# A helical minibinder on a DUF982 domain

The surface this binder covers is a helical face of a DUF982 domain-containing protein from the Rhizobium/Agrobacterium group, where nonpolar side chains lie among charged and polar ones. The 93-residue minibinder lays two helices and their connecting loop across it.

Target sequence: MKTILFPADRRLAEVKRCSALLQALHGEEANRFWRSEMIHFVAAMRIAGAEDEDIRAQAGLFLKAVQIELEIAAGRETSVGG

Starting binder: NEAEKIIEEILEIQEEIFQKLIDRFIEYDDDEDTTSEVGRNIVKLFKASVEFIRDLNKAIAKGDDEEILKVLKKYKKKLEELLKEIEEEEEEQ

Predicted structure:
């Protein structure tokens, strides 16, 4: 099974989950969570037969997507009842 | 104009940071110390990004163009510092 080479809708769910957890986790828990997520991400792609170039590209897109979700959440905090 | 150029520079530095962290993770995915450092640096980048967006939105809401440029420059400098820290950690191990 190819893990994350398909359309972004599956990845979007993971991006939102990671964003929510990072907002709740602090310090070493956040660091450990991200290490674990990256380990699982890379391992799944290697099992699917992806080459390092493909893994690098998909990991980059994933991290950027999580960054954007965190920024959106931060922008929502500054909005008062909209 | 000036703000747009700084934003482009920010995006380039962020891309370089992501590439370095991902490359190290892929290269050393069995090494607990290296993968732990990557996780920590990813979280550092995300926290800096959240602080940046909060500061930026505040400056935009006030219509303070000078403050907007200051926020952009501050974030760019923070990204440059993070990149240096990543390079130093490579040398430690």
């Amino acid at each position: 099974m190819k893990t994350i080479l398909f359309p972004a809708d599956r990845r979007l769910a993971e991006v939102k989950r990671c964003s929510a957890l990072l907002q709740a986790l602090h310090g070493e828990e956040a660091n450990r969570f991200w290490r674990s997520e990256m380990i699982h991400f890379v391992a799944a792609m290697r099992i699917a037969g992806a080459e390092d170039e493909d893994i690098r590209a998909q990991a980059g897109l994933f991290l950027k997507a999580v960054q954007i979700e965190l920024e959106i959440a931060a922008g929502r905090e500054t909005s008062v009842g909209g | 104009n000036e703000a747009e150029k700084i934003i482009e520079e920010i995006l380039e530095i962020q891309e370089e940071i992501f590439q370095k962290l991902i490359d190290r993770f892929i290269e050393y995915d069995d090494d607990e110390d290296t993968t732990s450092e990557v996780g920590r640096n990813i979280v550092k980048l995300f926290k800096a990004s959240v602080e940046f967006i909060r500061d930026l939105n505040k400056a935009i809401a006030k219509g303070d163009d000078e403050e907007i440029l200051k926020v952009l420059k501050k974030y760019k400098k923070k990204l440059e510092e993070l990149l240096k820290e990543i390079e130093e950690e490579e040398e430690e191990q």

Every structure here is a computer model, and every effect on binding is predicted from those models rather than measured. Each round tests one binder mutation against the template, the best design so far.

## Round 1: valine in place of Ile53

With valine in place of Ile53, predicted binding is preserved. Both side chains rest against the target's Glu71 from the binder's second helix, so the extra methyl group appears dispensable. The template keeps isoleucine.

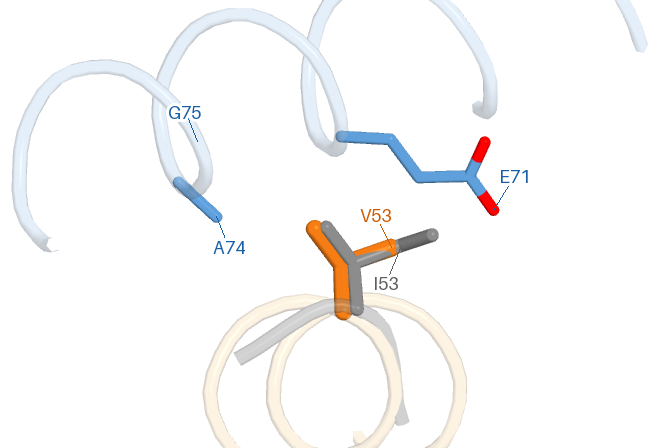
Valine in place of Ile53 near target Glu71, Ala74 and Gly75, with the old side chain gray, the new one orange and target residues blue. The close-ups each come from a single predicted structure, whose polar contacts are dashed; the text follows the consensus of the predictions, so the two can differ.

## Round 2: leucine in place of Phe25

Leucine in place of Phe25, on the first helix, seems to help modelled binding. The ring touches target Met38, Ile39 and Val42; leucine keeps Met38 and Val42, while binder Thr35 picks up Ile39. Binder Ile42 loses touch with Met38. A smaller aliphatic group may simply fit this greasy patch more comfortably. Leu25 enters the template.

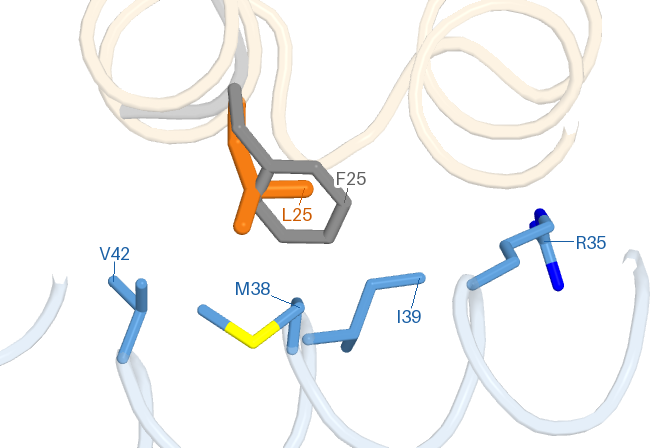
Leucine in place of Phe25, with target Arg35, Met38, Ile39 and Val42.

## Round 3: methionine in place of Ile42

All told, the variant with methionine in place of Ile42 is predicted to bind more strongly. From the second helix, isoleucine contacts target Trp34 and Leu63. The longer, flexible methionine holds both and recovers Met38, which plausibly fills this nonpolar site better. Met42 is carried forward.

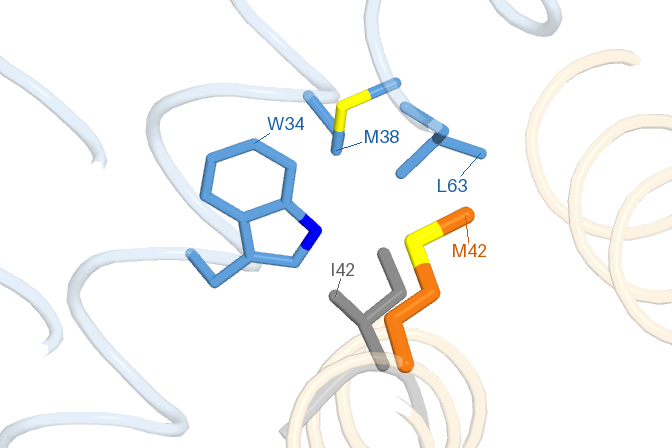
Methionine in place of Ile42, with target Trp34, Met38 and Leu63.

## Round 4: leucine in place of Ile53

Leucine in place of Ile53 is a large predicted loss for binding. It adds target Leu70 to the Glu71 contact, and binder Lys47 and Asn57 gain hydrogen bonds to the target backbone. However, binder Gln14 loses its hydrogen bond to target Gln67, and binder Ser49 loses both its Gln67 contact and its bond to Glu71. Moving the branch point outward may unsettle the neighbors. Ile53 stays.

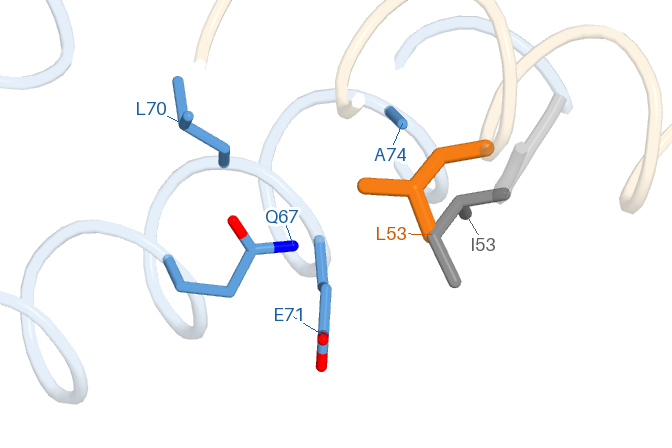
Leucine in place of Ile53, with target Gln67, Leu70, Glu71 and Ala74.

## Round 5: glutamate in place of Ile26

Swapped into the template, glutamate in place of Ile26 severely impairs predicted binding, and the binder can no longer be placed reliably. Near the end of the first helix, isoleucine lies against target Asp52, Ile55 and Arg56, while its backbone hydrogen-bonds to Arg46. A carboxylate would probably forfeit that nonpolar packing and be repelled by Asp52. The mutation is dropped.

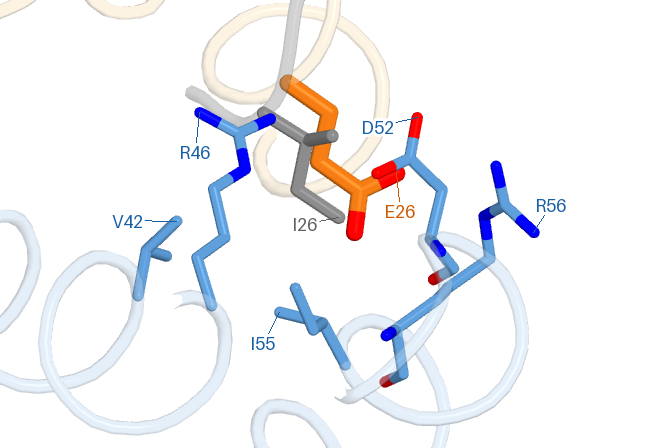
Glutamate in place of Ile26, laid onto the earlier design's pose, with target Val42, Arg46, Asp52, Ile55 and Arg56.

## Round 6: histidine in place of Phe46

With histidine in place of Phe46, computed binding is diminished. Phenylalanine reaches from the second helix to target Leu22, Trp34, Leu63, Val66, Gln67 and Leu70. Histidine hydrogen-bonds to Trp34 but gives up Leu22, Leu63 and Val66, suggesting that a smaller, polar ring serves this hydrophobic pocket poorly. Phe46 remains.

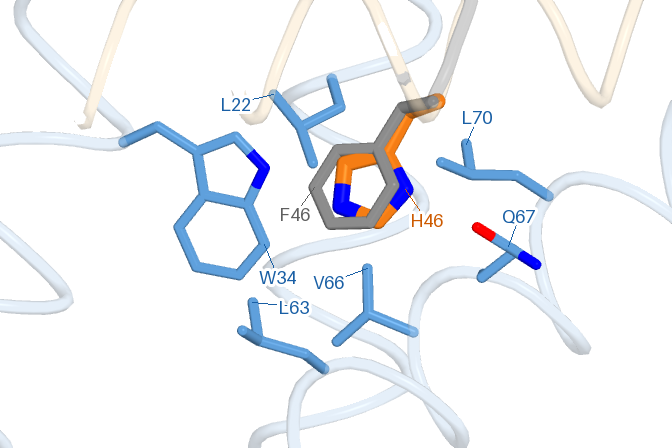
Histidine in place of Phe46, with target Leu22, Trp34, Leu63, Val66, Gln67 and Leu70.

## Round 7: lysine in place of Met42

Lysine in place of Met42 seems to hurt predicted binding badly, leaving no trustworthy model of the complex. Lysine has comparable reach, but it would bring a charge among target Trp34, Met38 and Leu63, none of which can pair with it. That likely carries a heavy desolvation cost. The template keeps methionine.

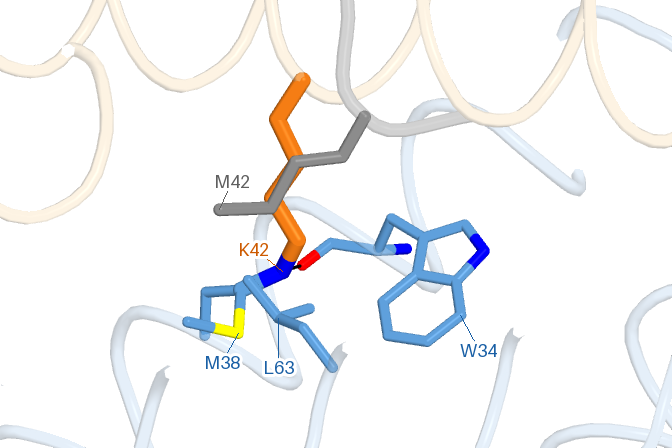
Lysine in place of Met42, with target Trp34, Met38 and Leu63.

## Round 8: glutamate in place of Asp29

Overall, the variant with glutamate in place of Asp29 is expected to bind much as before. Either acid forms a salt bridge from the loop to target Arg46, although with glutamate the binder's Ile26 loses its backbone hydrogen bond to that arginine. Charge seems to count for more than length here. Asp29 stays.

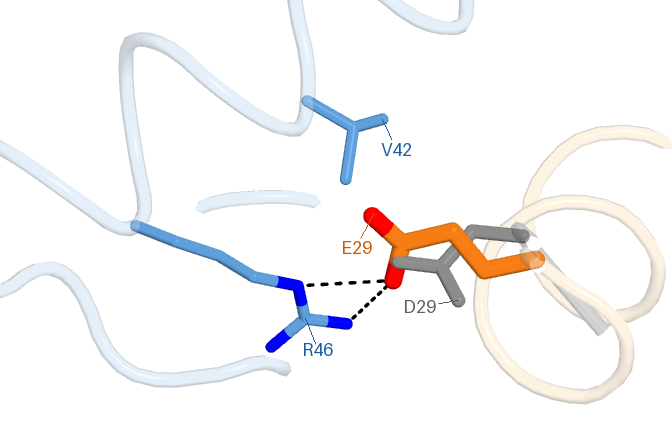
Glutamate in place of Asp29, with target Val42 and Arg46.

## Round 9: asparagine in place of Leu25

Asparagine in place of Leu25 is a major loss for modelled binding. The amide keeps target Met38 and hydrogen-bonds to its backbone, but lets go of Val42. Farther off, contacts with target Leu63, Gln67 and Leu70 also lapse. Since the two residues are similar in size, polarity is the likely problem. Leu25 is retained.

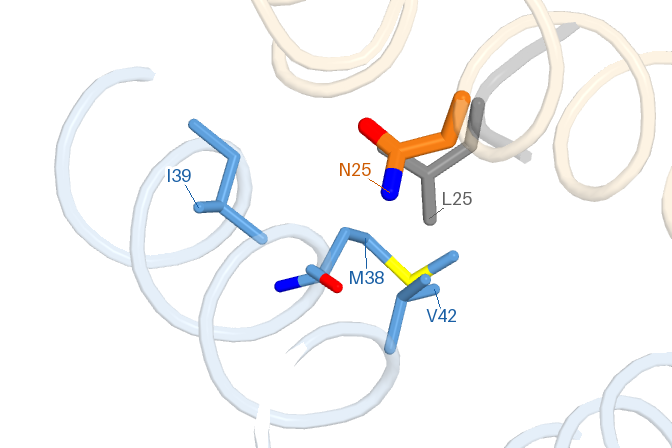
Asparagine in place of Leu25, with target Met38, Ile39 and Val42.

## Round 10: tryptophan in place of Glu15

Introduced into the template, tryptophan in place of Glu15 weakens predicted binding. This first-helix position trades a salt bridge with target Lys64 for contact with Gly60. New hydrogen bonds form nearby, but binder Leu25 loses target Val42 and binder Phe46 loses target Leu63, so the bulky indole may disturb the central packing. Glu15 stays.

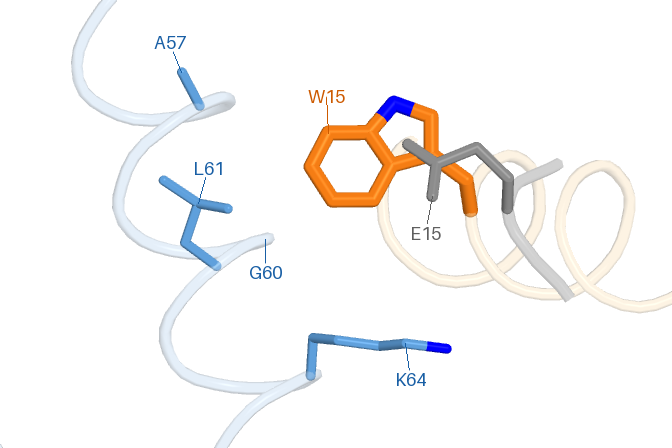
Tryptophan in place of Glu15, with target Ala57, Gly60, Leu61 and Lys64.

## Round 11: tyrosine in place of Ile53

With tyrosine in place of Ile53, predicted binding is reduced. The ring reaches target Gln67 and Leu70 as well as Glu71, but binder Ser49 loses its hydrogen bond to Glu71, just as with leucine. The position appears to prefer a compact, beta-branched residue, though the contacts do not clearly explain why tyrosine costs less than leucine. Isoleucine remains.

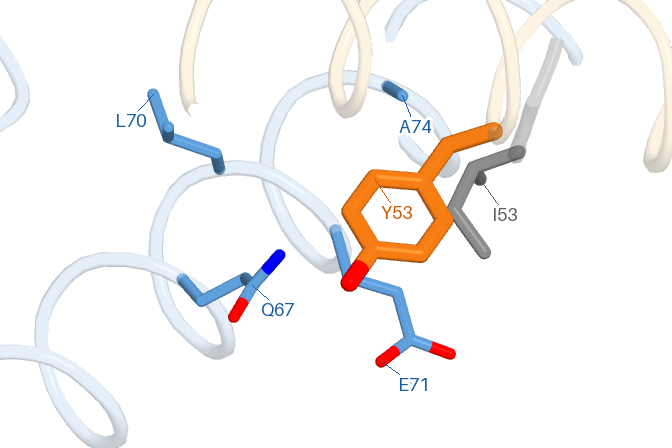
Tyrosine in place of Ile53, with target Gln67, Leu70, Glu71 and Ala74.

## Round 12: arginine in place of Phe18

Arginine in place of Phe18 appears to help computed binding. From the first helix, phenylalanine lies against target Leu63, Lys64 and Gln67. Arginine keeps the first two contacts and hydrogen-bonds to Gln67, while binder Ile22, Leu45 and Ser49 gain packing. These gains apparently outweigh placing a positive charge beside Lys64 and losing that lysine's salt bridge with binder Glu15. Arg18 joins the template.

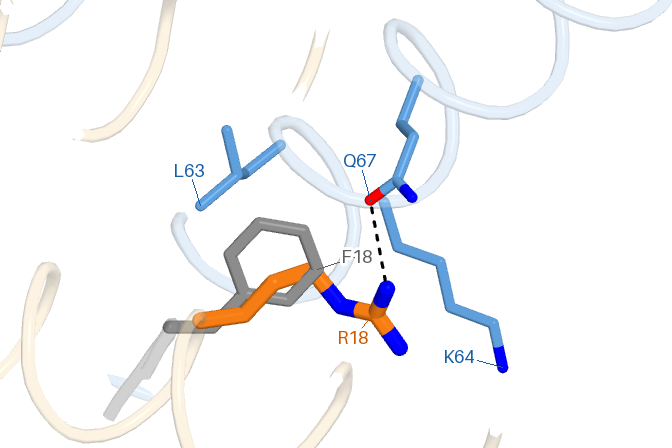
Arginine in place of Phe18, with target Leu63, Lys64 and Gln67.

## Round 13: tryptophan in place of Phe46

On balance, the variant with tryptophan in place of Phe46 is predicted to bind far more weakly. It touches the same target residues, and only the hydrogen bond from binder Gln14 to target Gln67 disappears. The contacts hardly explain so large a drop; the indole may be too big for the pocket. Phe46 is kept.

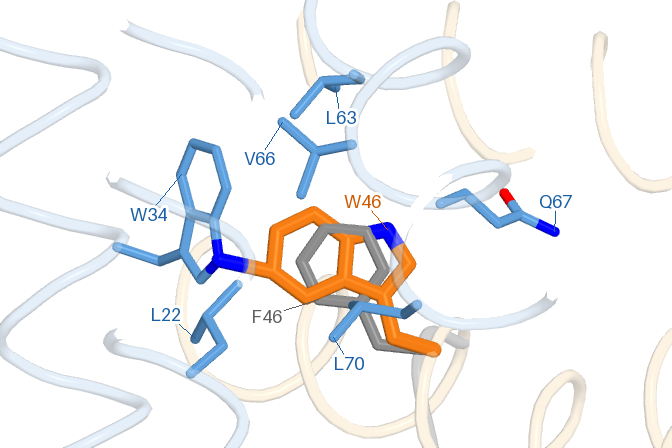
Tryptophan in place of Phe46, with target Leu22, Trp34, Leu63, Val66, Gln67 and Leu70.

## Round 14: glycine in place of Glu32

Glycine in place of Glu32 is essentially neutral for predicted binding. Either residue only grazes target Arg35 from the start of the second helix, so the side chain probably contributes little. The template is unchanged.

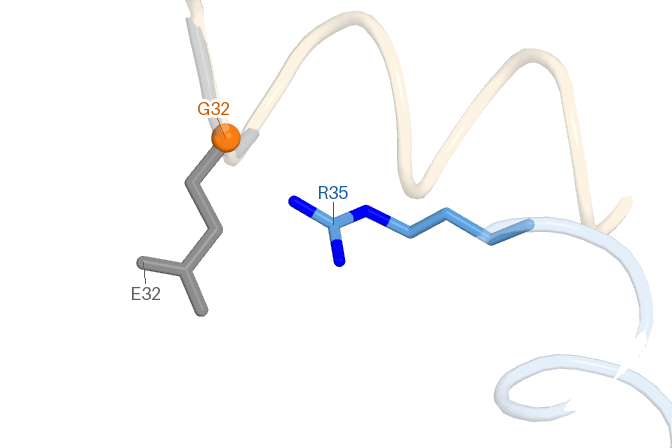
Glycine in place of Glu32, with target Arg35.

## Round 15: glutamine in place of Arg18

Placed in the template, glutamine in place of Arg18 leaves modelled binding about the same. It keeps the packing against target Leu63 and Lys64 and the hydrogen bond to Gln67, and binder Glu15 regains its salt bridge. This suggests that a polar tip on a nonpolar stem matters more here than charge. Arg18 stays.

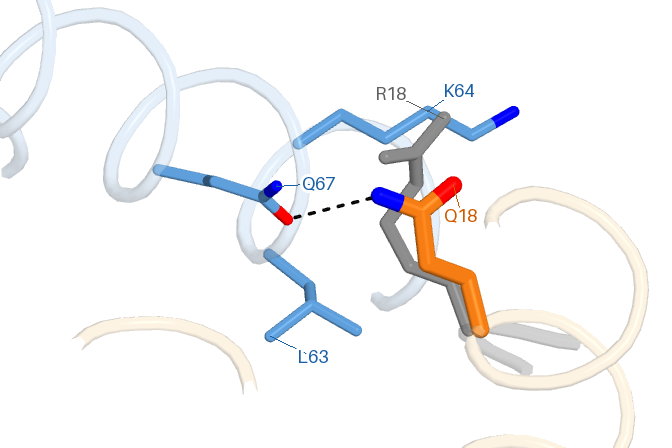
Glutamine in place of Arg18, with target Leu63, Lys64 and Gln67.

## Round 16: valine in place of Ile22

With valine in place of Ile22, predicted binding is maintained. This first-helix residue keeps target Arg56 and Ala59 but no longer reaches Gly60 or Leu63, contacts that seem expendable at this position. The template retains isoleucine.

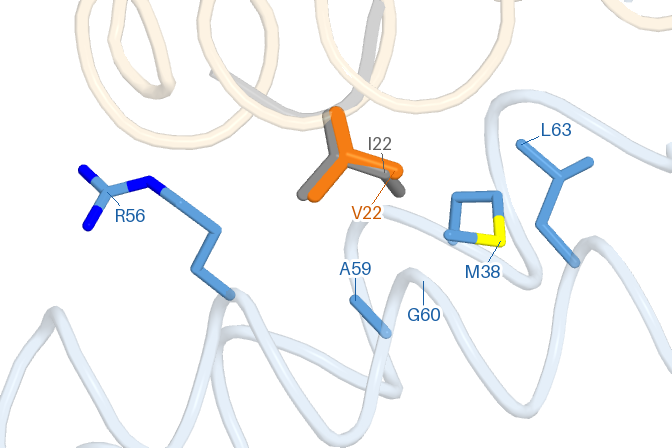
Valine in place of Ile22, with target Met38, Arg56, Ala59, Gly60 and Leu63.

## The resulting design

The best design carries leucine in place of Phe25, methionine in place of Ile42 and arginine in place of Phe18. Its interface is confidently modelled, and its predicted binding is far better than the starting binder's.

Final binder: NEAEKIIEEILEIQEEIRQKLIDRLIEYDDDEDTTSEVGRNMVKLFKASVEFIRDLNKAIAKGDDEEILKVLKKYKKKLEELLKEIEEEEEEQ

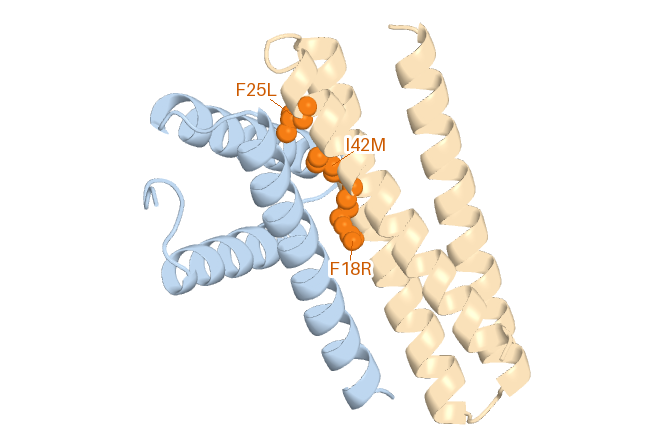
The whole final complex, with the target pale blue, the binder pale orange and side chains that differ from the start as orange spheres.

## What this target wants from a binder

The predictions favor a hydrophobic center with carefully sized side chains: on the binder, phenylalanine at 46 in the pocket lined by target Trp34, Val66 and Leu70, methionine at 42 spanning target Trp34, Met38 and Leu63, leucine at 25 against target Met38 and Val42, and isoleucine at 26 against target Ile55. Isoleucine and valine serve about equally at binder positions 22 and 53.

Around that center, they favor arginine or glutamine at binder position 18 to hydrogen-bond with target Gln67, and accept either acid at 29 opposite target Arg46. They argue against polar or charged residues at binder positions 25, 26, 42 and 46, tryptophan at 15 or 46, and leucine or tyrosine at 53, where touching more of the target brings weaker predicted binding.